# Antibody Fv variants against a Bacteroidota four-helix bundle protein

The target is a four-helix bundle protein from Bacteroidota.

Target sequence: MEKRYDLEERLVQFAGESIKFCNSLGNTFAENHLKGQLIRSACGACLNYGEAQGAESKKDFAHKNGIVLKELKESRSTLKILAYSEFGDVKLRDVLLCETEELCAIFGRIITSARKNLGQ

Starting Fv, numbered sequentially along each chain: VH: QVQLVQSGAEVKKPGSSVKVSCKASGGTFSDYSISWVRQAPGQGLEYLGWISGSSGFVKYNEKFKGRVTITADKSTSTAYMELSSLRSEDTAVYYCARHGLAPFYAEISRWYWGQGTMVTVSS VL: DVVMTQSPLSLPVTLGQPASISCRSSQSLDESYGKYFFYWFQQRPGQSPRRLIYKVSNRDSGVPDRFSGSGSGTDFTLKISRVEAEDVGVYYCMQFYPGSSTFGQGTKLEIK

Co-folded model of the target and the binder:
Amino acid sequence: MEKRYDLEERLVQFAGESIKFCNSLGNTFAENHLKGQLIRSACGACLNYGEAQGAESKKDFAHKNGIVLKELKESRSTLKILAYSEFGDVKLRDVLLCETEELCAIFGRIITSARKNLGQ
Amino acid sequence: QVQLVQSGAEVKKPGSSVKVSCKASGGTFSDYSISWVRQAPGQGLEYLGWISGSSGFVKYNEKFKGRVTITADKSTSTAYMELSSLRSEDTAVYYCARHGLAPFYAEISRWYWGQGTMVTVSS
Amino acid sequence: DVVMTQSPLSLPVTLGQPASISCRSSQSLDESYGKYFFYWFQQRPGQSPRRLIYKVSNRDSGVPDRFSGSGSGTDFTLKISRVEAEDVGVYYCMQFYPGSSTFGQGTKLEIK
Repeated sequence: MEKRYDLEERLVQFAGESIKFCNSLGNTFAENHLKGQLIRSACGACLNYGEAQGAESKKDFAHKNGIVLKELKESRSTLKILAYSEFGDVKLRDVLLCETEELCAIFGRIITSARKNLGQ
Repeated sequence: QVQLVQSGAEVKKPGSSVKVSCKASGGTFSDYSISWVRQAPGQGLEYLGWISGSSGFVKYNEKFKGRVTITADKSTSTAYMELSSLRSEDTAVYYCARHGLAPFYAEISRWYWGQGTMVTVSS
Repeated sequence: DVVMTQSPLSLPVTLGQPASISCRSSQSLDESYGKYFFYWFQQRPGQSPRRLIYKVSNRDSGVPDRFSGSGSGTDFTLKISRVEAEDVGVYYCMQFYPGSSTFGQGTKLEIK
């Protein structure tokens, strides 16, 4: 039997691996700034997903998952900036970029499905 | 049951292109990634790249960048690998494999393999 | 790119005896994400490959417990405690990493 993903665990892993990636950054002003941004948005995606699981309605569910998607897109942009600037460990940065694409697609589908159930 | 069925053997001339299909049945296509691997006769395995069934995102082995194109059709649960500007050294069996969503989840699911597609490049 | 180098390339073994296959990476895989992506594959004659081991030491479902993986840094090992006739084939280590996934050159295991 195939093991099914726990989406919350997946977001926790993404945040944790983003923090590990940040350990490969130097101490320039730009790197410290981008490090803070990546950690905030990656952790924010995970925390907001936890709140979305307690949603009181389908409309509330769609909204809270929209916040998760926003945080994931911010993480993706931050990682793209880090890549363009050639900061940090290239291999883990590539892994994290790939994962943000997958997570954004997952949450895009969640939100689209939730909106269909609302008649939108 | 998970099953990957690849298109049949191909004989091609140098300079042409080949497109191999891989139909994955069982499960939901968008939950998985498809990798492509080749093996020249009597040689080892060589990795070509992967495509996400979820997002359509593709990652190529740099050695083949510019010659290989990997695509998918979610509606038919089929992945494709196209190799252009064929040379005799491209003669190989081409395999597809289904696994968990790359990058972090490739190990979580069992890897399922297609039967292989022999591509022969000769004049 | 990471280069994976296996030894030996040919491994004749007497039935029931142990076998050991080494794989060396050109770069350390000690960081958690590096080990996360290290696999061993088996390819029996005339068949498609089959993953045996993921994350250095975890057996895939249905893989006999006579197979074990270990290692760290640049040095990794696949062991078969007691070789059986069905174990004949070629074994590959692999680093599965976006953009640079590579196989070792393979180790052909034969019964002598």

All structures and binding outcomes here are computer predictions, not measurements.

## 1. Heavy S55R and Y112K

Heavy S55R with heavy Y112K comes out far behind the starting sequence in the prediction. Originally, heavy Ser55 only grazes target Glu102 and Ala105, and heavy Tyr112 grazes target Glu2. Positive charges near glutamates look attractive, but the candidate has no reliable modelled pose. Arginine may be too long for the serine's space, although either replacement could be responsible.

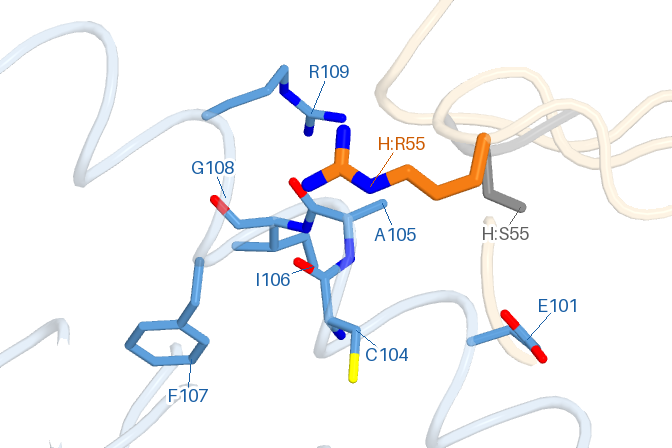
Heavy S55R is overlaid on the parent pose near target Glu101, Ala105 and Arg109, with the old side chain gray, the new one orange and target residues blue. Only one of the repeated predictions is pictured each time, with dashes for its possible hydrogen bonds; the discussion ignores those that don't recur across predictions.

## 2. Heavy G100A and F104H

Together, heavy G100A and F104H are predicted to impair binding severely. Heavy Gly100 has no stable contact, whereas heavy Phe104, also in CDR-H3, lies against target Gln13, Glu17, Val95 and Glu99. The candidate cannot be placed with confidence. A smaller, more polar histidine may cover that broad patch poorly.

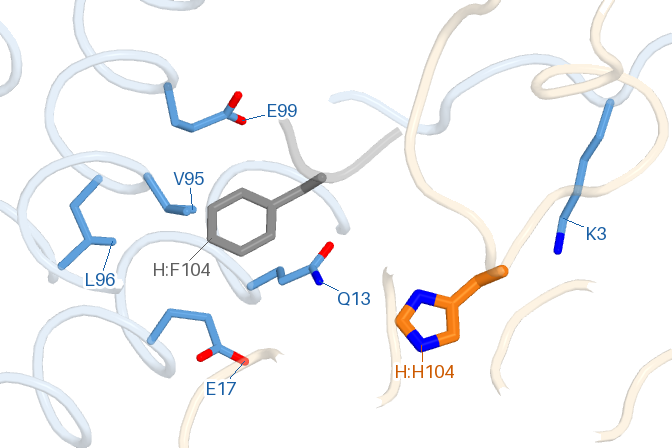
Heavy F104H is overlaid on the parent pose among target Gln13, Glu17, Val95 and Glu99.

## 3. Heavy S54V and G100Y

The candidate with heavy S54V and G100Y comes out far ahead in the prediction and becomes the parent sequence. Heavy Val54, in CDR-H2, trades serine's hydrogen bond to target Arg109 for packing against target Glu102. Heavy Tyr100 reaches target Tyr5, which heavy Leu101 releases. Both replacements plausibly bury more surface, since even glutamate offers a hydrocarbon stem to pack against.

Target Arg109 also gains a salt bridge to heavy Asp31 and is no longer close to the like charge of heavy Lys74. The credit cannot be divided between the two replacements.

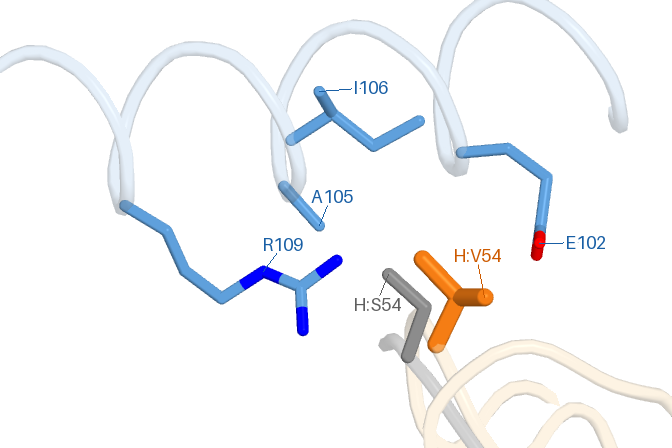
Heavy S54V is shown beside target Glu102, Ala105, Ile106 and Arg109.

## 4. Heavy F104Y and light Y97I

Pairing heavy F104Y with light Y97I is predicted to impair binding. Heavy Phe104 contacts target Gln13, Glu17, Val95, Leu96 and Glu99; the tyrosine instead rests on target Glu9 and makes a backbone hydrogen bond to Gln13. Its hydroxyl may not fit the original site. Light Ile97 keeps target Lys91 but loses Val95, and heavy Tyr100 no longer packs against target Tyr5.

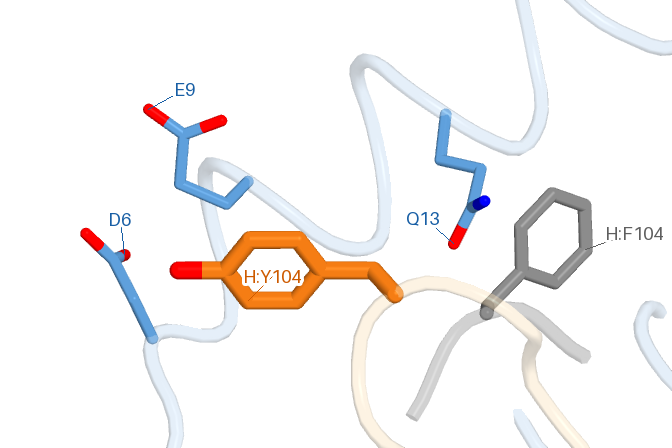
Heavy F104Y appears with target Asp6, Glu9 and Gln13, the parent overlaid on the new pose.

## 5. Heavy P103L and light Y97L

Heavy P103L plus light Y97L is predicted to improve binding, and both carry forward. Heavy Leu103 sits on target Val95 as proline did, while light Leu97 keeps target Lys91 and gives up Val95. Those contacts alone do not explain the gain.

Elsewhere, heavy Lys59 forms a salt bridge with target Asp94, heavy Ser52 packs against target Glu102, and heavy Val54 reaches target Ile106. The loops may therefore settle better as a group.

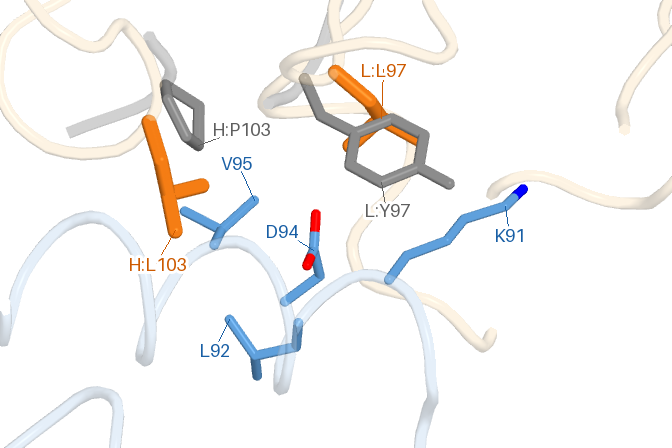
Light Y97L and heavy P103L are shown with target Lys91, Leu92, Asp94 and Val95.

## 6. Heavy S55M and Y112N

With heavy S55M and Y112N, the candidate falls far behind in the prediction and has no dependable pose. In the parent sequence, heavy Ser55 fits against target Glu101 and Glu102, while heavy Tyr112 only brushes target Glu2. As in candidate 1, a long side chain at heavy 55 may crowd the helix, but both candidates also remove heavy Tyr112.

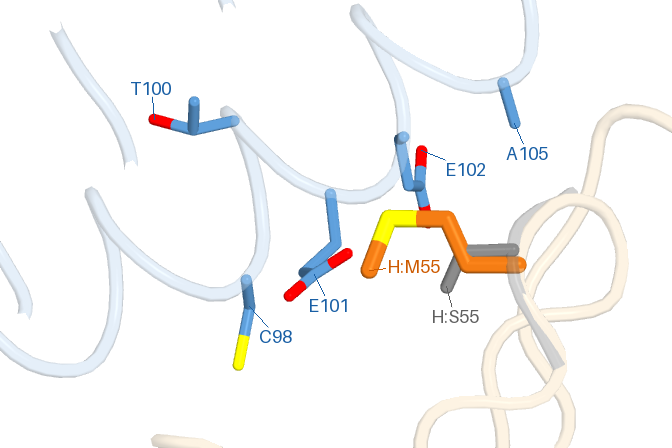
Heavy S55M is overlaid on the parent pose near target Glu101, Glu102 and Ala105.

## 7. Heavy V54A and L101F

Heavy V54A and L101F come out behind in the prediction. Valine's packing against target Glu102 and Ile106 shrinks to glancing contacts with alanine, which is probably too short. At heavy 101, leucine contacts target Cys98 and Glu99, whereas phenylalanine contacts Val95 and Cys98. Heavy Tyr100 gains a hydrogen bond to target Tyr5, but heavy Ser52 and Ser55 both lose their packing against target Glu102.

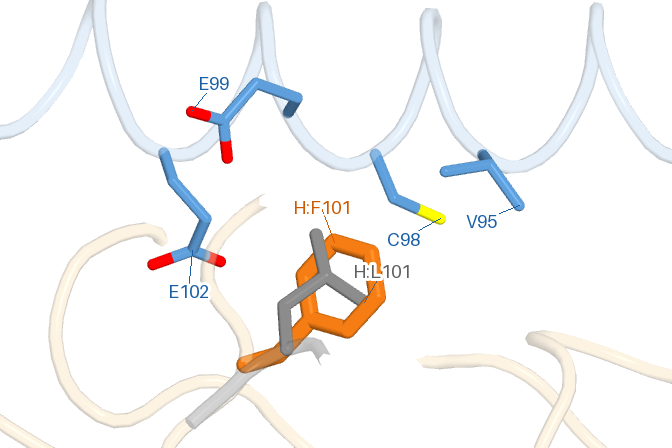
Heavy L101F is shown with target Val95, Cys98, Glu99 and Glu102.

## 8. Heavy Y105D and light Q95T

Combining heavy Y105D with light Q95T is predicted to impair binding greatly. Heavy Tyr105 lies against target Arg10 and hydrogen-bonds to both Arg10 and Glu99, while light Gln95 merely skims target Lys91. Neither new residue holds a contact, and heavy Asp31 loses a salt bridge to target Arg4. Aspartate could pair with arginine in principle, but probably lacks the tyrosine's reach.

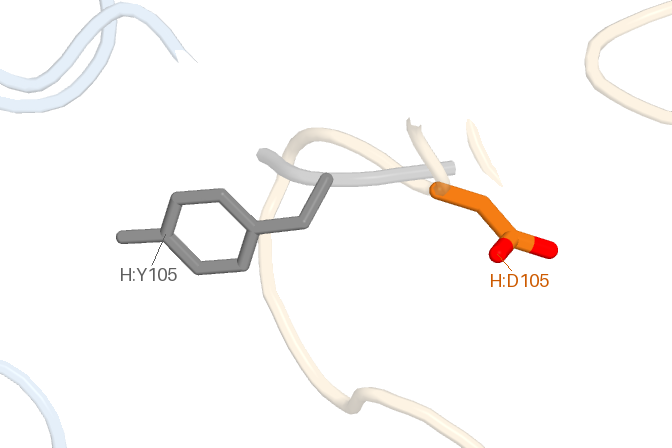
Heavy Y105D is shown with the parent overlaid on the new pose.

## 9. Heavy L103E and light S32G

Heavy L103E and light S32G put the candidate far behind in the prediction, with no trustworthy pose. Heavy Leu103 covers target Val95, and burying a carboxylate against that nonpolar side chain is probably costly. Light Ser32 has only marginal contact with target Asp89, though glycine could also loosen its loop.

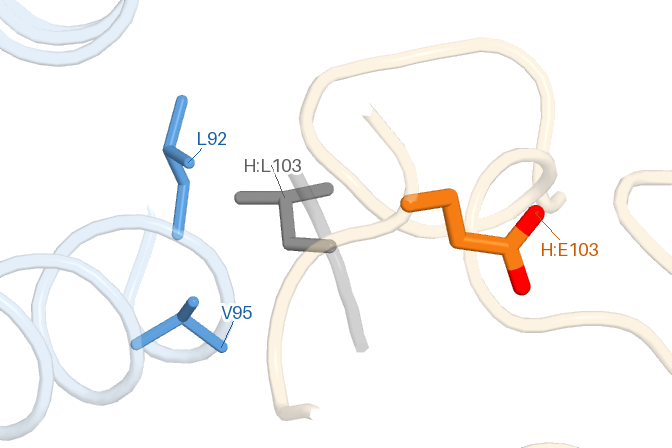
Heavy L103E is overlaid on the parent pose beside target Leu92 and Val95.

## 10. Heavy V54S and light L97I

Heavy V54S with light L97I is predicted to impair binding sharply. The serine recovers its hydrogen bond to target Arg109 but gives up packing against Glu102 and Ile106. Light Ile97 only grazes target Lys91 and Val95, where leucine packed against Lys91.

As with alanine at heavy 54, heavy Ser52 and Ser55 stop packing against target Glu102. This suggests that valine helps seat CDR-H2, although light Ile97 also appears in candidate 4 and may share the blame.

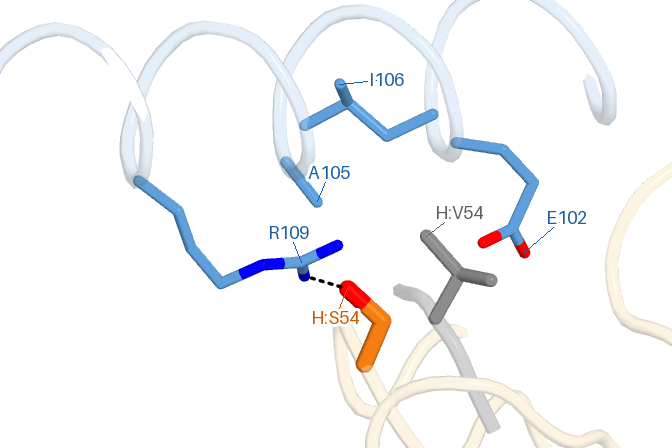
Heavy V54S is shown beside target Glu102, Ala105, Ile106 and Arg109.

## 11. Heavy F57V and light S32N

The pair heavy F57V and light S32N comes out ahead in the prediction, giving a new parent sequence. Heavy Val57 keeps phenylalanine's contact with target Glu101 but drops Cys98. Light Asn32 packs against target Leu92, whereas serine only brushed Asp89. The gain may come from that added contact, an easier fit for the smaller valine, or both.

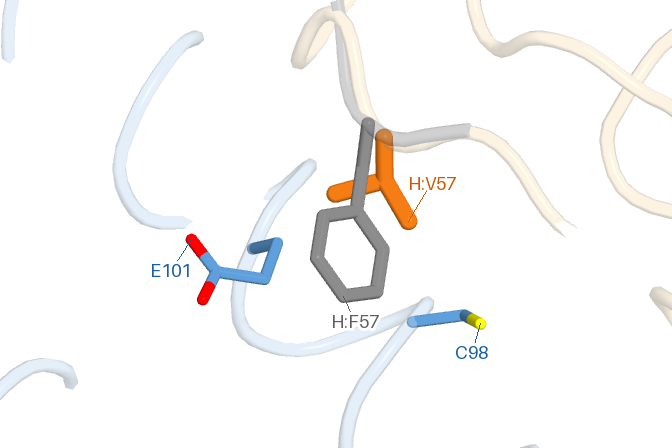
Heavy F57V is shown with target Cys98 and Glu101.

## 12. Heavy Y32R and Y105W

Heavy Y32R and Y105W come out about level in the prediction, so the parent sequence stays. Heavy Arg32 makes a salt bridge to target Glu2 in place of tyrosine's hydrogen bond and packing. Heavy Trp105 still lies against target Tyr5 and Arg10 and adds Glu9, but loses the hydrogen bonds to Arg10 and Glu99. Each trade may be even, or the two may cancel.

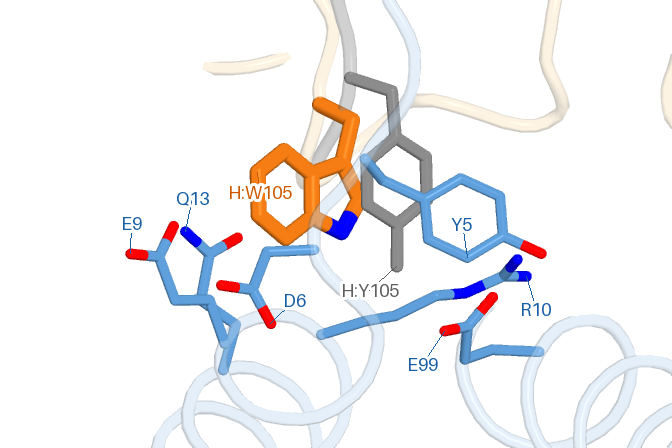
Heavy Y105W is shown among target Tyr5, Glu9, Arg10 and Glu99.

## 13. Heavy V54W and Y105L

Introducing heavy V54W and Y105L is predicted to impair binding badly, and the pose becomes uncertain. Tryptophan may be too bulky for valine's place against target Glu102 and Ile106. Leucine has neither the ring that heavy Tyr105 lays against target Tyr5 and Arg10 nor a hydroxyl for hydrogen bonding. Either change could account for the drop.

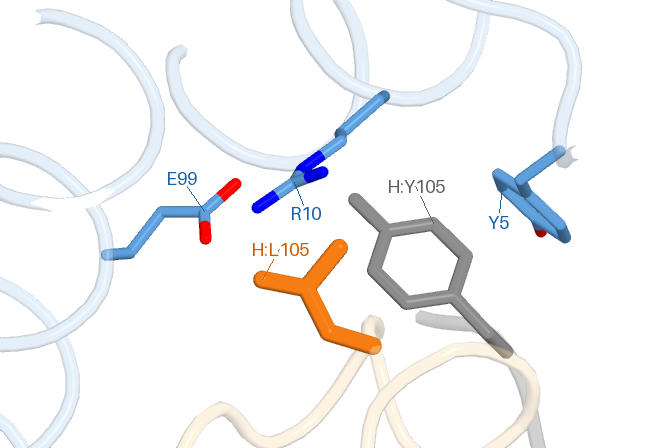
Heavy Y105L is shown with target Tyr5, Arg10 and Glu99.

## 14. Heavy W50S and light P98L

The candidate carrying heavy W50S and light P98L comes out far behind in the prediction and cannot be reliably positioned. Heavy Trp50 and light Pro98 both contact target Cys98 in the parent sequence. Serine probably leaves a cavity, while losing the proline may reshape CDR-L3.

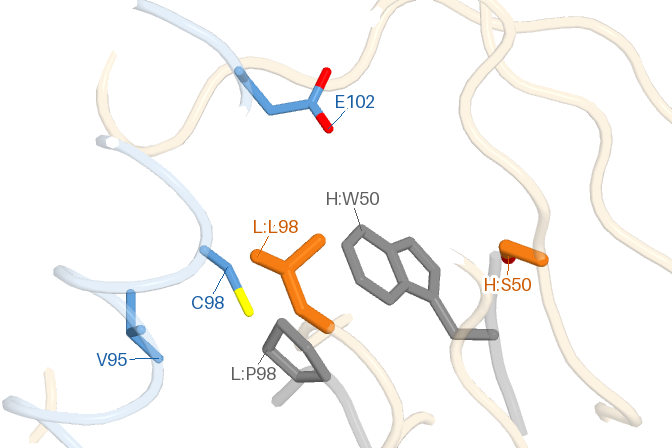
Light P98L and heavy W50S are shown with target Val95, Cys98 and Glu102.

## What this target wants from a binder

Candidate 11 is the best overall, far ahead of the start in the prediction and with a confidently modelled interface. It carries heavy S54V, F57V, G100Y and P103L, plus light S32N and Y97L.

Final Fv: VH: QVQLVQSGAEVKKPGSSVKVSCKASGGTFSDYSISWVRQAPGQGLEYLGWISGVSGVVKYNEKFKGRVTITADKSTSTAYMELSSLRSEDTAVYYCARHYLALFYAEISRWYWGQGTMVTVSS VL: DVVMTQSPLSLPVTLGQPASISCRSSQSLDENYGKYFFYWFQQRPGQSPRRLIYKVSNRDSGVPDRFSGSGSGTDFTLKISRVEAEDVGVYYCMQFLPGSSTFGQGTKLEIK

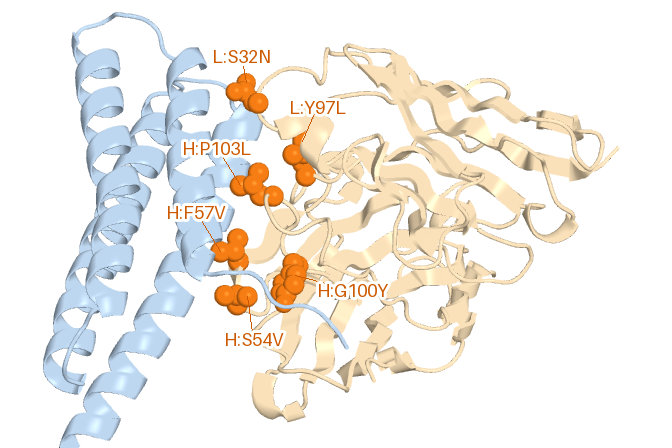
The final complex shows the target in pale blue and the binder in pale orange, with side chains that differ from the start as orange spheres.

Because the replacements come in pairs, preferences at single positions are inferences. Along the target helix from Lys91 to Arg109, the predictions favor closely fitted, largely nonpolar packing. Light Leu97 meets target Lys91, light Asn32 meets Leu92, heavy Leu103 covers Val95, and heavy Trp50, heavy Leu101 and light Pro98 surround Cys98. Near target Glu101, Glu102 and Ile106, compact side chains do best: valine at heavy 54 and 57, and serine at heavy 55.

Toward the target's N-terminus, the predictions favor aromatics: heavy Tyr100 on target Tyr5, heavy Phe104 across Gln13 and Glu17, and tyrosine or perhaps tryptophan at heavy 105 against Arg10. Salt bridges join heavy Asp31, Lys59 and Arg98 to target Arg4, Asp94 and Glu2, respectively.

The predictions disfavor candidates with acids at heavy 103 or 105, more polar rings at heavy 104, long side chains at heavy 55, tiny or very bulky ones at heavy 54, or isoleucine at light 97. Although this surface is rich in charges, a side chain's fit appears to matter more than an opposite charge nearby.